The starting design was a minibinder of 89 residues, modelled against a peptidoglycan binding domain-containing protein from Cyclobacterium marinum.

Target: MTDFEIAYNKVMGHEGGYHAGTGANAADRGGETYKGIARRFHAKWNGWEIIDGLKKESNFPRNLKQHSQLQGSVNDFYKEHFWETNKLGSLRFQQLKNKLFDIGVNMGKATAATFLQRGFNYLCRGNTASKLKVDAVIGAITISRINQLNDNDARHLYNLLNIQQGRHYLNILDNDSSQEAFTRGWIDRLNLINQS

Starting design: MSEKYFPFNPSYARYYHKNEKAIDEGLKTIEQLEQLLANLEYQKKNADKNIPPEEREEFLFFTEDLKRYVREALRRLRRRRRRRRGRRR

Predicted starting complex, target first:
Amino acid sequence: MTDFEIAYNKVMGHEGGYHAGTGANAADRGGETYKGIARRFHAKWNGWEIIDGLKKESNFPRNLKQHSQLQGSVNDFYKEHFWETNKLGSLRFQQLKNKLFDIGVNMGKATAATFLQRGFNYLCRGNTASKLKVDAVIGAITISRINQLNDNDARHLYNLLNIQQGRHYLNILDNDSSQEAFTRGWIDRLNLINQS
Amino acid sequence: MSEKYFPFNPSYARYYHKNEKAIDEGLKTIEQLEQLLANLEYQKKNADKNIPPEEREEFLFFTEDLKRYVREALRRLRRRRRRRRGRRR
Repeated sequence: MTDFEIAYNKVMGHEGGYHAGTGANAADRGGETYKGIARRFHAKWNGWEIIDGLKKESNFPRNLKQHSQLQGSVNDFYKEHFWETNKLGSLRFQQLKNKLFDIGVNMGKATAATFLQRGFNYLCRGNTASKLKVDAVIGAITISRINQLNDNDARHLYNLLNIQQGRHYLNILDNDSSQEAFTRGWIDRLNLINQS
Repeated sequence: MSEKYFPFNPSYARYYHKNEKAIDEGLKTIEQLEQLLANLEYQKKNADKNIPPEEREEFLFFTEDLKRYVREALRRLRRRRRRRRGRRR
């Protein structure tokens, strides 16, 4: 199993399914989406052509989950946007790859990069010359400095990523208690990182 | 930056669908829906400050759709509450 497949299987097993996005009087109900991919904003994704063909079958939408080419298209789209664009394959530490992929998928790829750079900087012992620019771009300098960490500091960085993700969830809950229906799911996502 | 690239942030659609499911399952009271609506209005007002410009159109799309869905749910629940009060004898 590849490094990406390990991360993908941990993260994507909990993603939603198909939403037609139609309502009475042509009102949109979030528009058409499949596993977070909104057709309104990603109309050129090749999975939509596959989905359009599957709509013609009598078992739609049940036939989507079992369609291996469609699932491969979802996999490729997430890999491109969250794994390849953030260059996660170039990092040494699988647990960091897994956590950064999870943060990217749930909060955006720029947030994942920011959390990585801030997390690294907390480990610099006040040495400002060692600090990364927090520019939300995982480039060669960021990769080199992460890959020079020893195992113990990589573990600390993993924990700092988890803490930043948890702070985000707690900020949501502090501002809107109606979201407490989601607390257990959010805390369970943090536990994915304890299995490194 | 070279060409403008449309970023993928699936969290906006997922936030909509998680709340839609919770509402459909009856997991929110009138008071909780009012709180959610107020928070969504606040997030819309502050999107220019808080949401990256390139993600803003997708964020606002799902935020407005969720506000609409919450308002529809509130109308149904408030009507049901009034009908129960109106049938007391």

The binder's N-terminal loop laid F8 and P10 against an aromatic patch around target Y78 and F82. Helix 1 reached target E15, Q179 and F182, helix 2 ran along target D176 to S178, and helix 3 leaned on target F41. All structures and binding outcomes here were predicted by a model, and none was measured experimentally.

The first candidate, S11I+K28H+A38K, was more likely to bind, by the model, and became the running best. S11 had rested against target N106, whereas isoleucine reached G36, Y78, F82 and V105, a hydrophobic patch that probably suited it. The pose shifted, and binder F8 lost contacts there. H28 kept lysine's hydrogen bond to the target S178 backbone and added packing. Position 38 made no lasting contact.

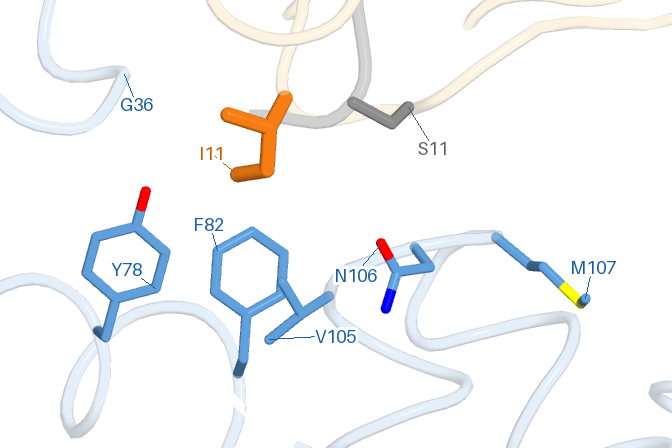
S11I near target G36, Y78, F82, V105 and N106, with the old side chain gray, the new one orange and target residues blue. In every panel, a dashed line is a polar contact in that particular model; some don't hold up in repeat predictions, and the text doesn't count them.

P10D+Y15F+D65I left predicted binding about level, so the running best stayed. D10 traded proline's contact with target G108 for F82 and a salt bridge to K109, without net benefit. Positions 15 and 65 only grazed the target before and after.

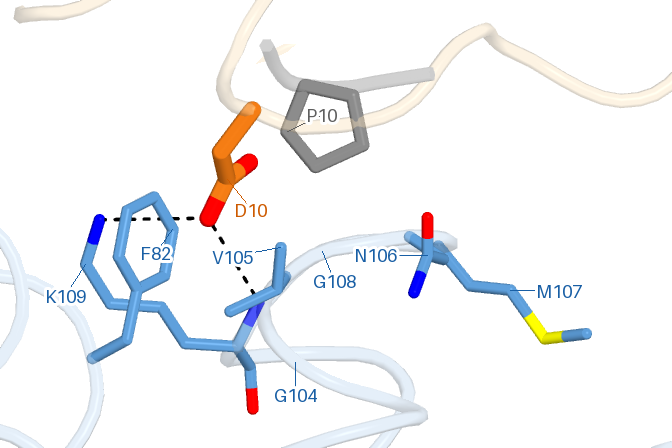
P10D beside target F82, G108 and K109.

I11F+L36E+D65N was computed to be neutral and was not kept. F11 covered much the same patch as isoleucine, reaching target F77 instead of V105. E36 added a hydrogen bond to target S178, while N65 lost a faint contact.

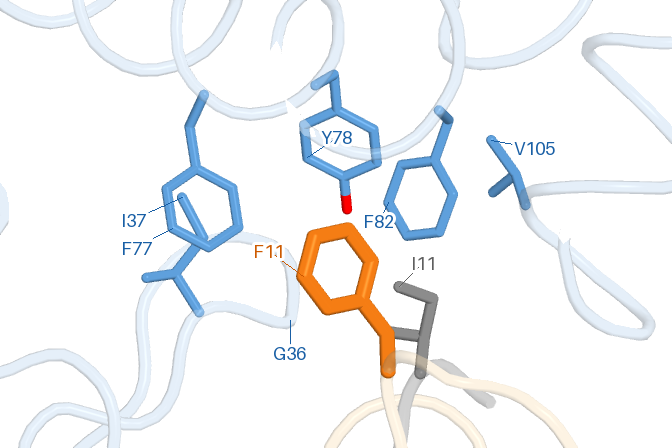
I11F among target G36, F77, Y78, F82 and V105.

The model saw no real change with E57K+R68K, which was set aside. Reversing the charge at 57 loosened its contact with target F41, and position 68 still brushed target R29. Both seemed peripheral.

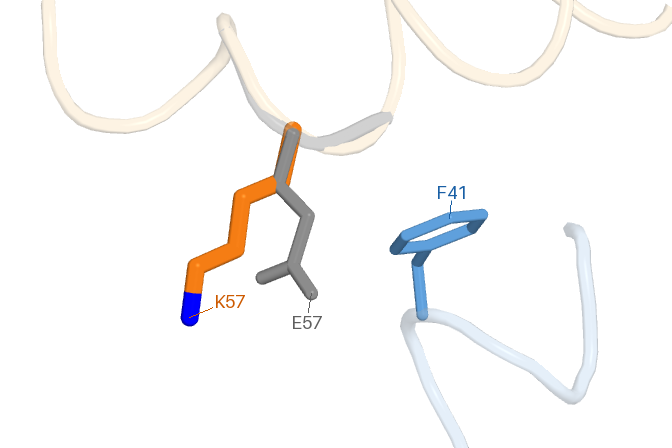
E57K next to target F41.

Q32Y+F62I was far less likely to bind, by the model, and was dropped. Q32 had hydrogen-bonded to the target S177 backbone, and F62 had lain against target G30, A38 and F41. The variant could not be placed reliably, so lost bonding or lost aromatic packing remained guesses.

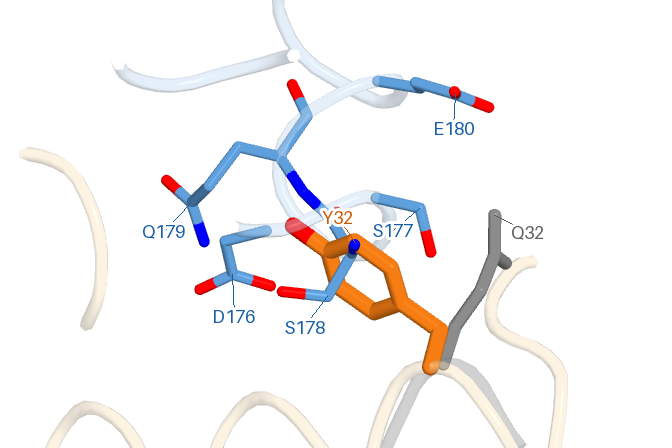
Q32Y near target D176, S177 and S178, with the variant laid onto the earlier design's pose.

E58F+F61L+D65R was computed to be unfavorable. F58 still met target F41 but lacked glutamate's hydrogen bond to H42. The smaller L61 only skimmed target R40 and F41, where phenylalanine had sat firmly, and R65 made glancing contacts. The pose shifted, pulling binder I11 off target Y78 and F82.

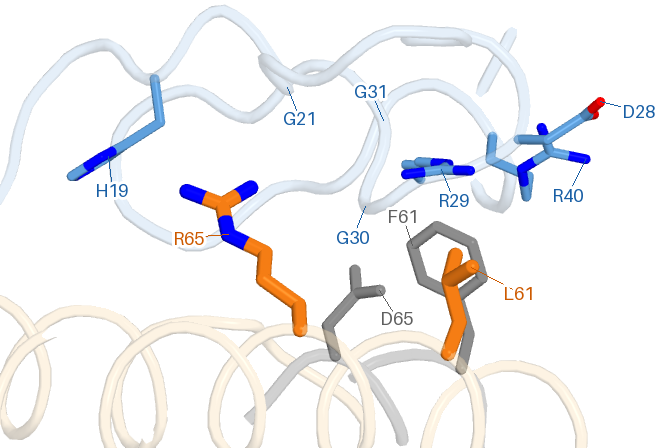
F61L and D65R near target H19, D28, G30 and R40.

With N19L+L36S+R68M, binding became much less likely in the model, and no dependable pose emerged. N19 had hydrogen-bonded to target Q179 while touching F182, and leucine's side chain cannot form that bond. L36 had contacted target S178 and R68 had brushed R29, so the cause was not isolated.

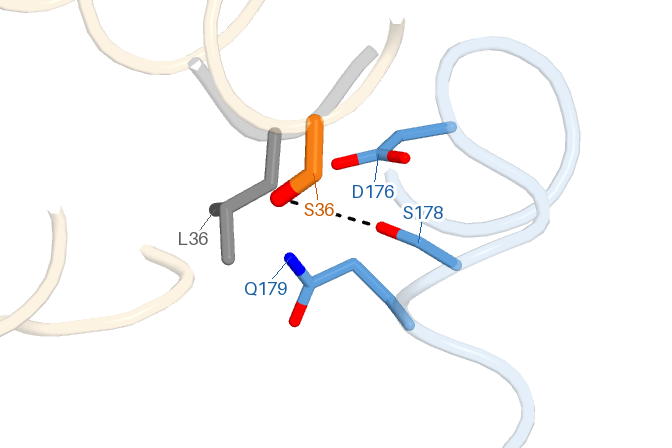
L36S near target D176, S178 and Q179.

N19F+E58R+F61N was computed to be strongly unfavorable, and its placement was also uncertain. It removed the amide that bonded to target Q179 and replaced two residues lying against target F41, any of which could have mattered.

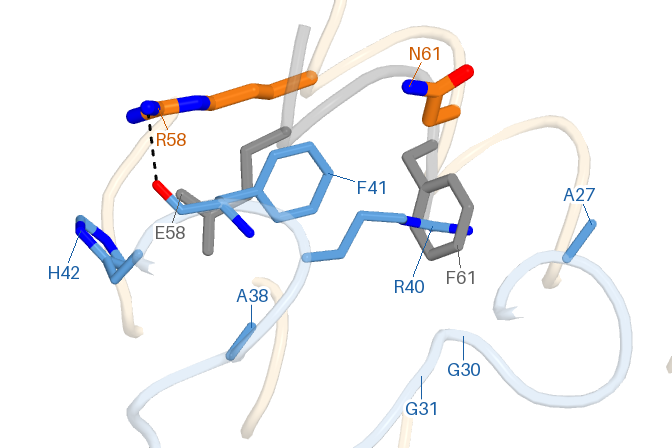
F61N and E58R near target R40, F41 and H42.

N9P+P10G was more likely to bind, by the model, and became the running best. P9 and G10 lay lightly along target V105 to G108, and binder I11 gained a backbone-to-backbone hydrogen bond with target V105. Proline's rigidity followed by glycine's freedom may have let the loop settle into that pairing.

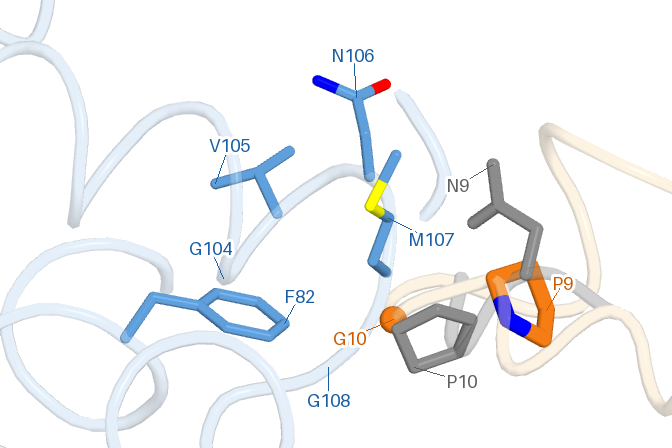
P10G and N9P along target G104 to G108.

Y5E+F61H was computed to be unfavorable. Y5 had lain against target I172, N175 and D176 and hydrogen-bonded to D176, whereas glutamate only brushed H168 and N171, perhaps repelled by the aspartate. H61 kept contact with target R40 and F41. The backbone bond to target V105 disappeared.

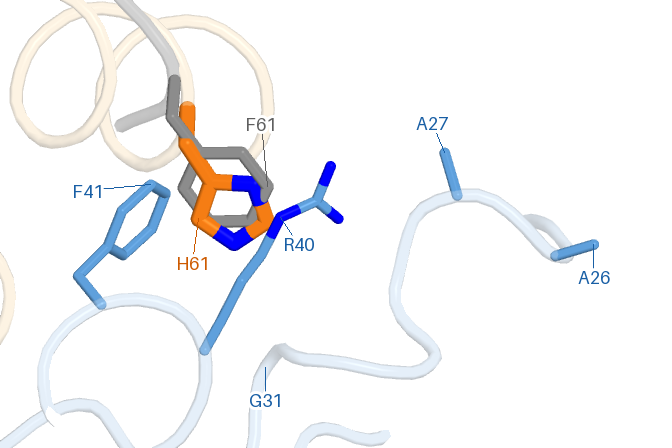
F61H beside target R40 and F41.

By the model, F8Y+N19W+R68M was much less likely to bind. W19 spread over target S178, Q179 and F182 but lost the hydrogen bond to Q179. Y8 gained a backbone bond to target M107 and M68 grazed N25, yet binder Y5 and I11 lost their hydrogen bonds. All three larger, greasier replacements for N19 had fared badly, always alongside other mutations, suggesting that its small amide mattered.

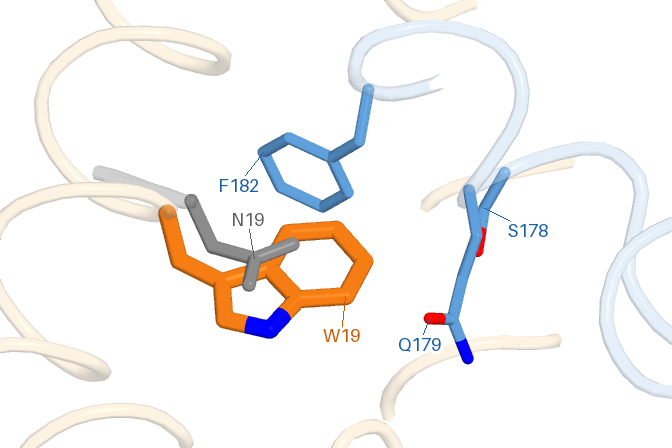
N19W against target S178, Q179 and F182.

F6E+E58V was computed to be highly unfavorable. E6 gave up a faint contact with target H168, and V58 still touched F41. Elsewhere, binder Y5 lost its bond to target D176 and binder L27 left target A181. The local contacts did not explain so large a drop.

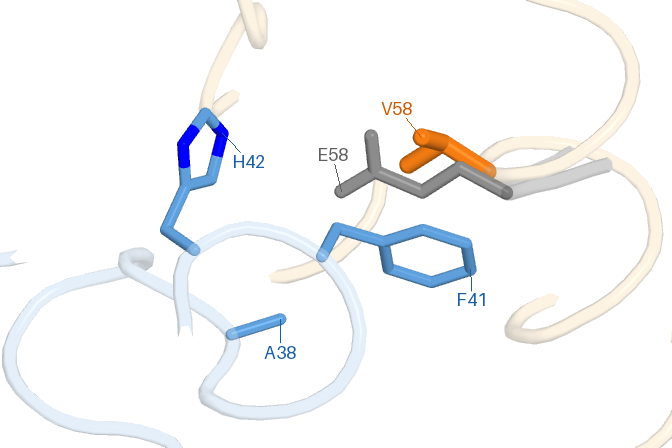
E58V near target A38, F41 and H42.

Y5R+G10D+E58V also came out far less likely to bind in the model. R5 lost tyrosine's hold on the target, while V58 stayed against F41. In a shifted pose, D10 took over target G36, Y78 and F82, displacing binder I11. Aspartate at 10 had been tolerated earlier, so any harm probably depended on context, here a charge occupying a hydrophobic patch.

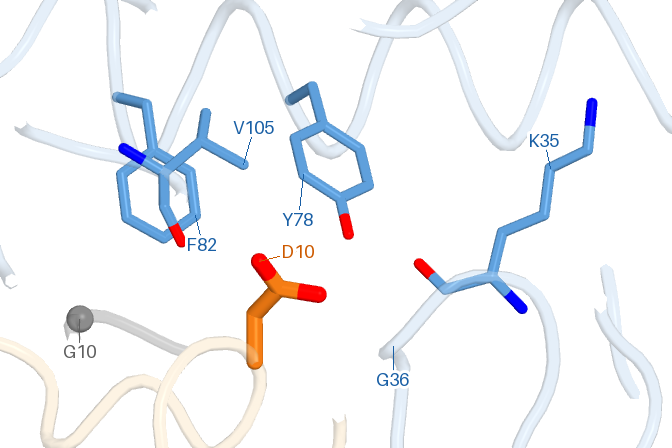
G10D near target G36, Y78 and F82, with the old binder laid onto the new pose.

Y15N+H28F+Q35R was computed to be unfavorable. The shorter N15 no longer reached target Q179, to which tyrosine had hydrogen-bonded. F28 touched target S178 without histidine's bond to its backbone. R35 stayed against target D176 and bonded to the N175 backbone, but binder Y5 lost D176.

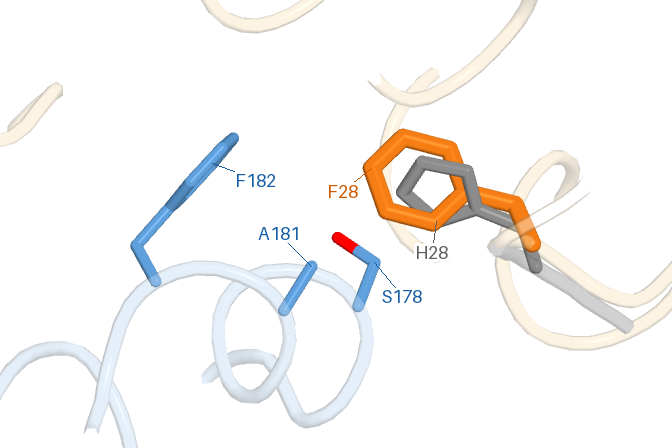
H28F near target S178, A181 and F182.

For P9I+N39L+Y69Q, the model made binding far less likely. N39 had hydrogen-bonded to target D176 and the N175 backbone, which leucine's side chain could not do. The binder adopted a different pose, with L39 on target Q179 and F182, Q69 on H19 and I9 just reaching N106. Losing the polar anchor or the loop's proline may have unseated it.

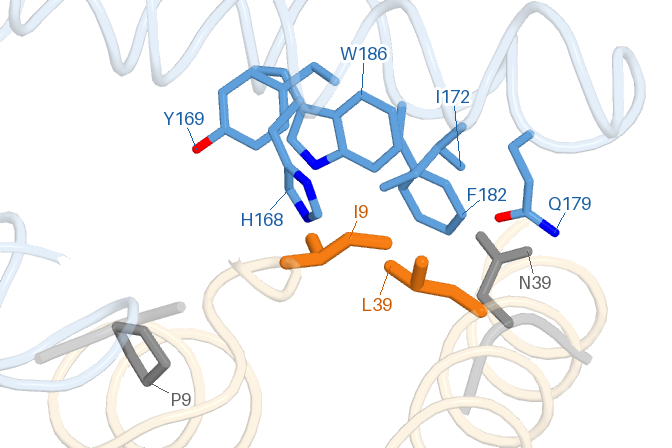
N39L and P9I near target H168, Q179 and F182, with the old binder laid onto the new pose.

H28F+F61H was computed to be unfavorable. F28 again lacked the bond to target S178, and nearby binder Q32 and L36 lost their contacts, perhaps disturbed by the rigid ring. H61 retained target F41 but not R40.

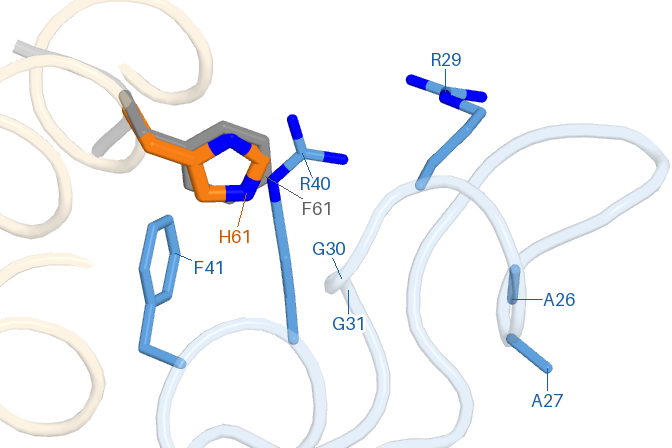
F61H near target G30, R40 and F41.

F8N+I11M+H28M was more likely to bind, by the model, and became the running best. M11 kept isoleucine's contacts, including the backbone bond to target V105, and extended to I37 and F77, plausibly because its long, flexible chain filled the patch better. M28 gave up the bond to target S178 but reached F182, so that bond appeared dispensable. N8, like phenylalanine, stayed at the fringe. No single mutation could be credited.

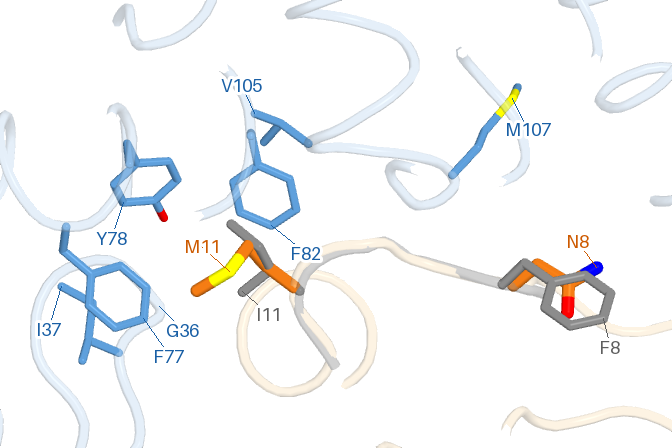
I11M and F8N near target I37, F77, Y78, F82 and M107.

That candidate was the best overall, carrying F8N+N9P+P10G+S11M+K28M+A38K relative to the start. By the model it was far more likely to bind than the starting design, with a confidently predicted interface.

Final design: MSEKYFPNPGMYARYYHKNEKAIDEGLMTIEQLEQLLKNLEYQKKNADKNIPPEEREEFLFFTEDLKRYVREALRRLRRRRRRRRGRRR

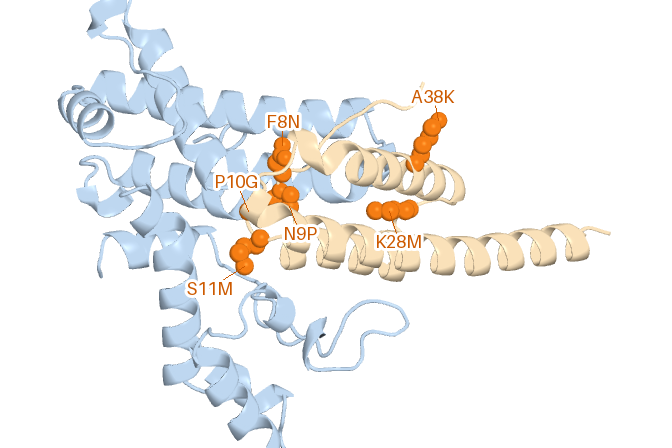
The whole final complex, with the target pale blue, the binder pale orange and side chains that differ from the start as orange spheres.

For this target, the predictions favored a sizeable hydrophobic side chain at binder position 11, such as methionine, filling the patch of target G36, I37, F77, Y78 and F82. Before it, P9 and G10 accompanied backbone pairing with target V105. Along target N175 to F182, they favored Y5, Y15 and the amides N19, Q32, Q35 and N39 for hydrogen bonding, with flexible methionine at 28. Around target F41, they favored keeping E58 and the aromatic F61 and F62, while position 57 tolerated a charge reversal.

They disfavored charge at 5, hydrophobic replacements at 19 or 39, phenylalanine at 28, smaller residues at 61 and anything that displaced residue 11 from its patch. Because every candidate combined mutations, these preferences remained inferences, firmest where several candidates agreed.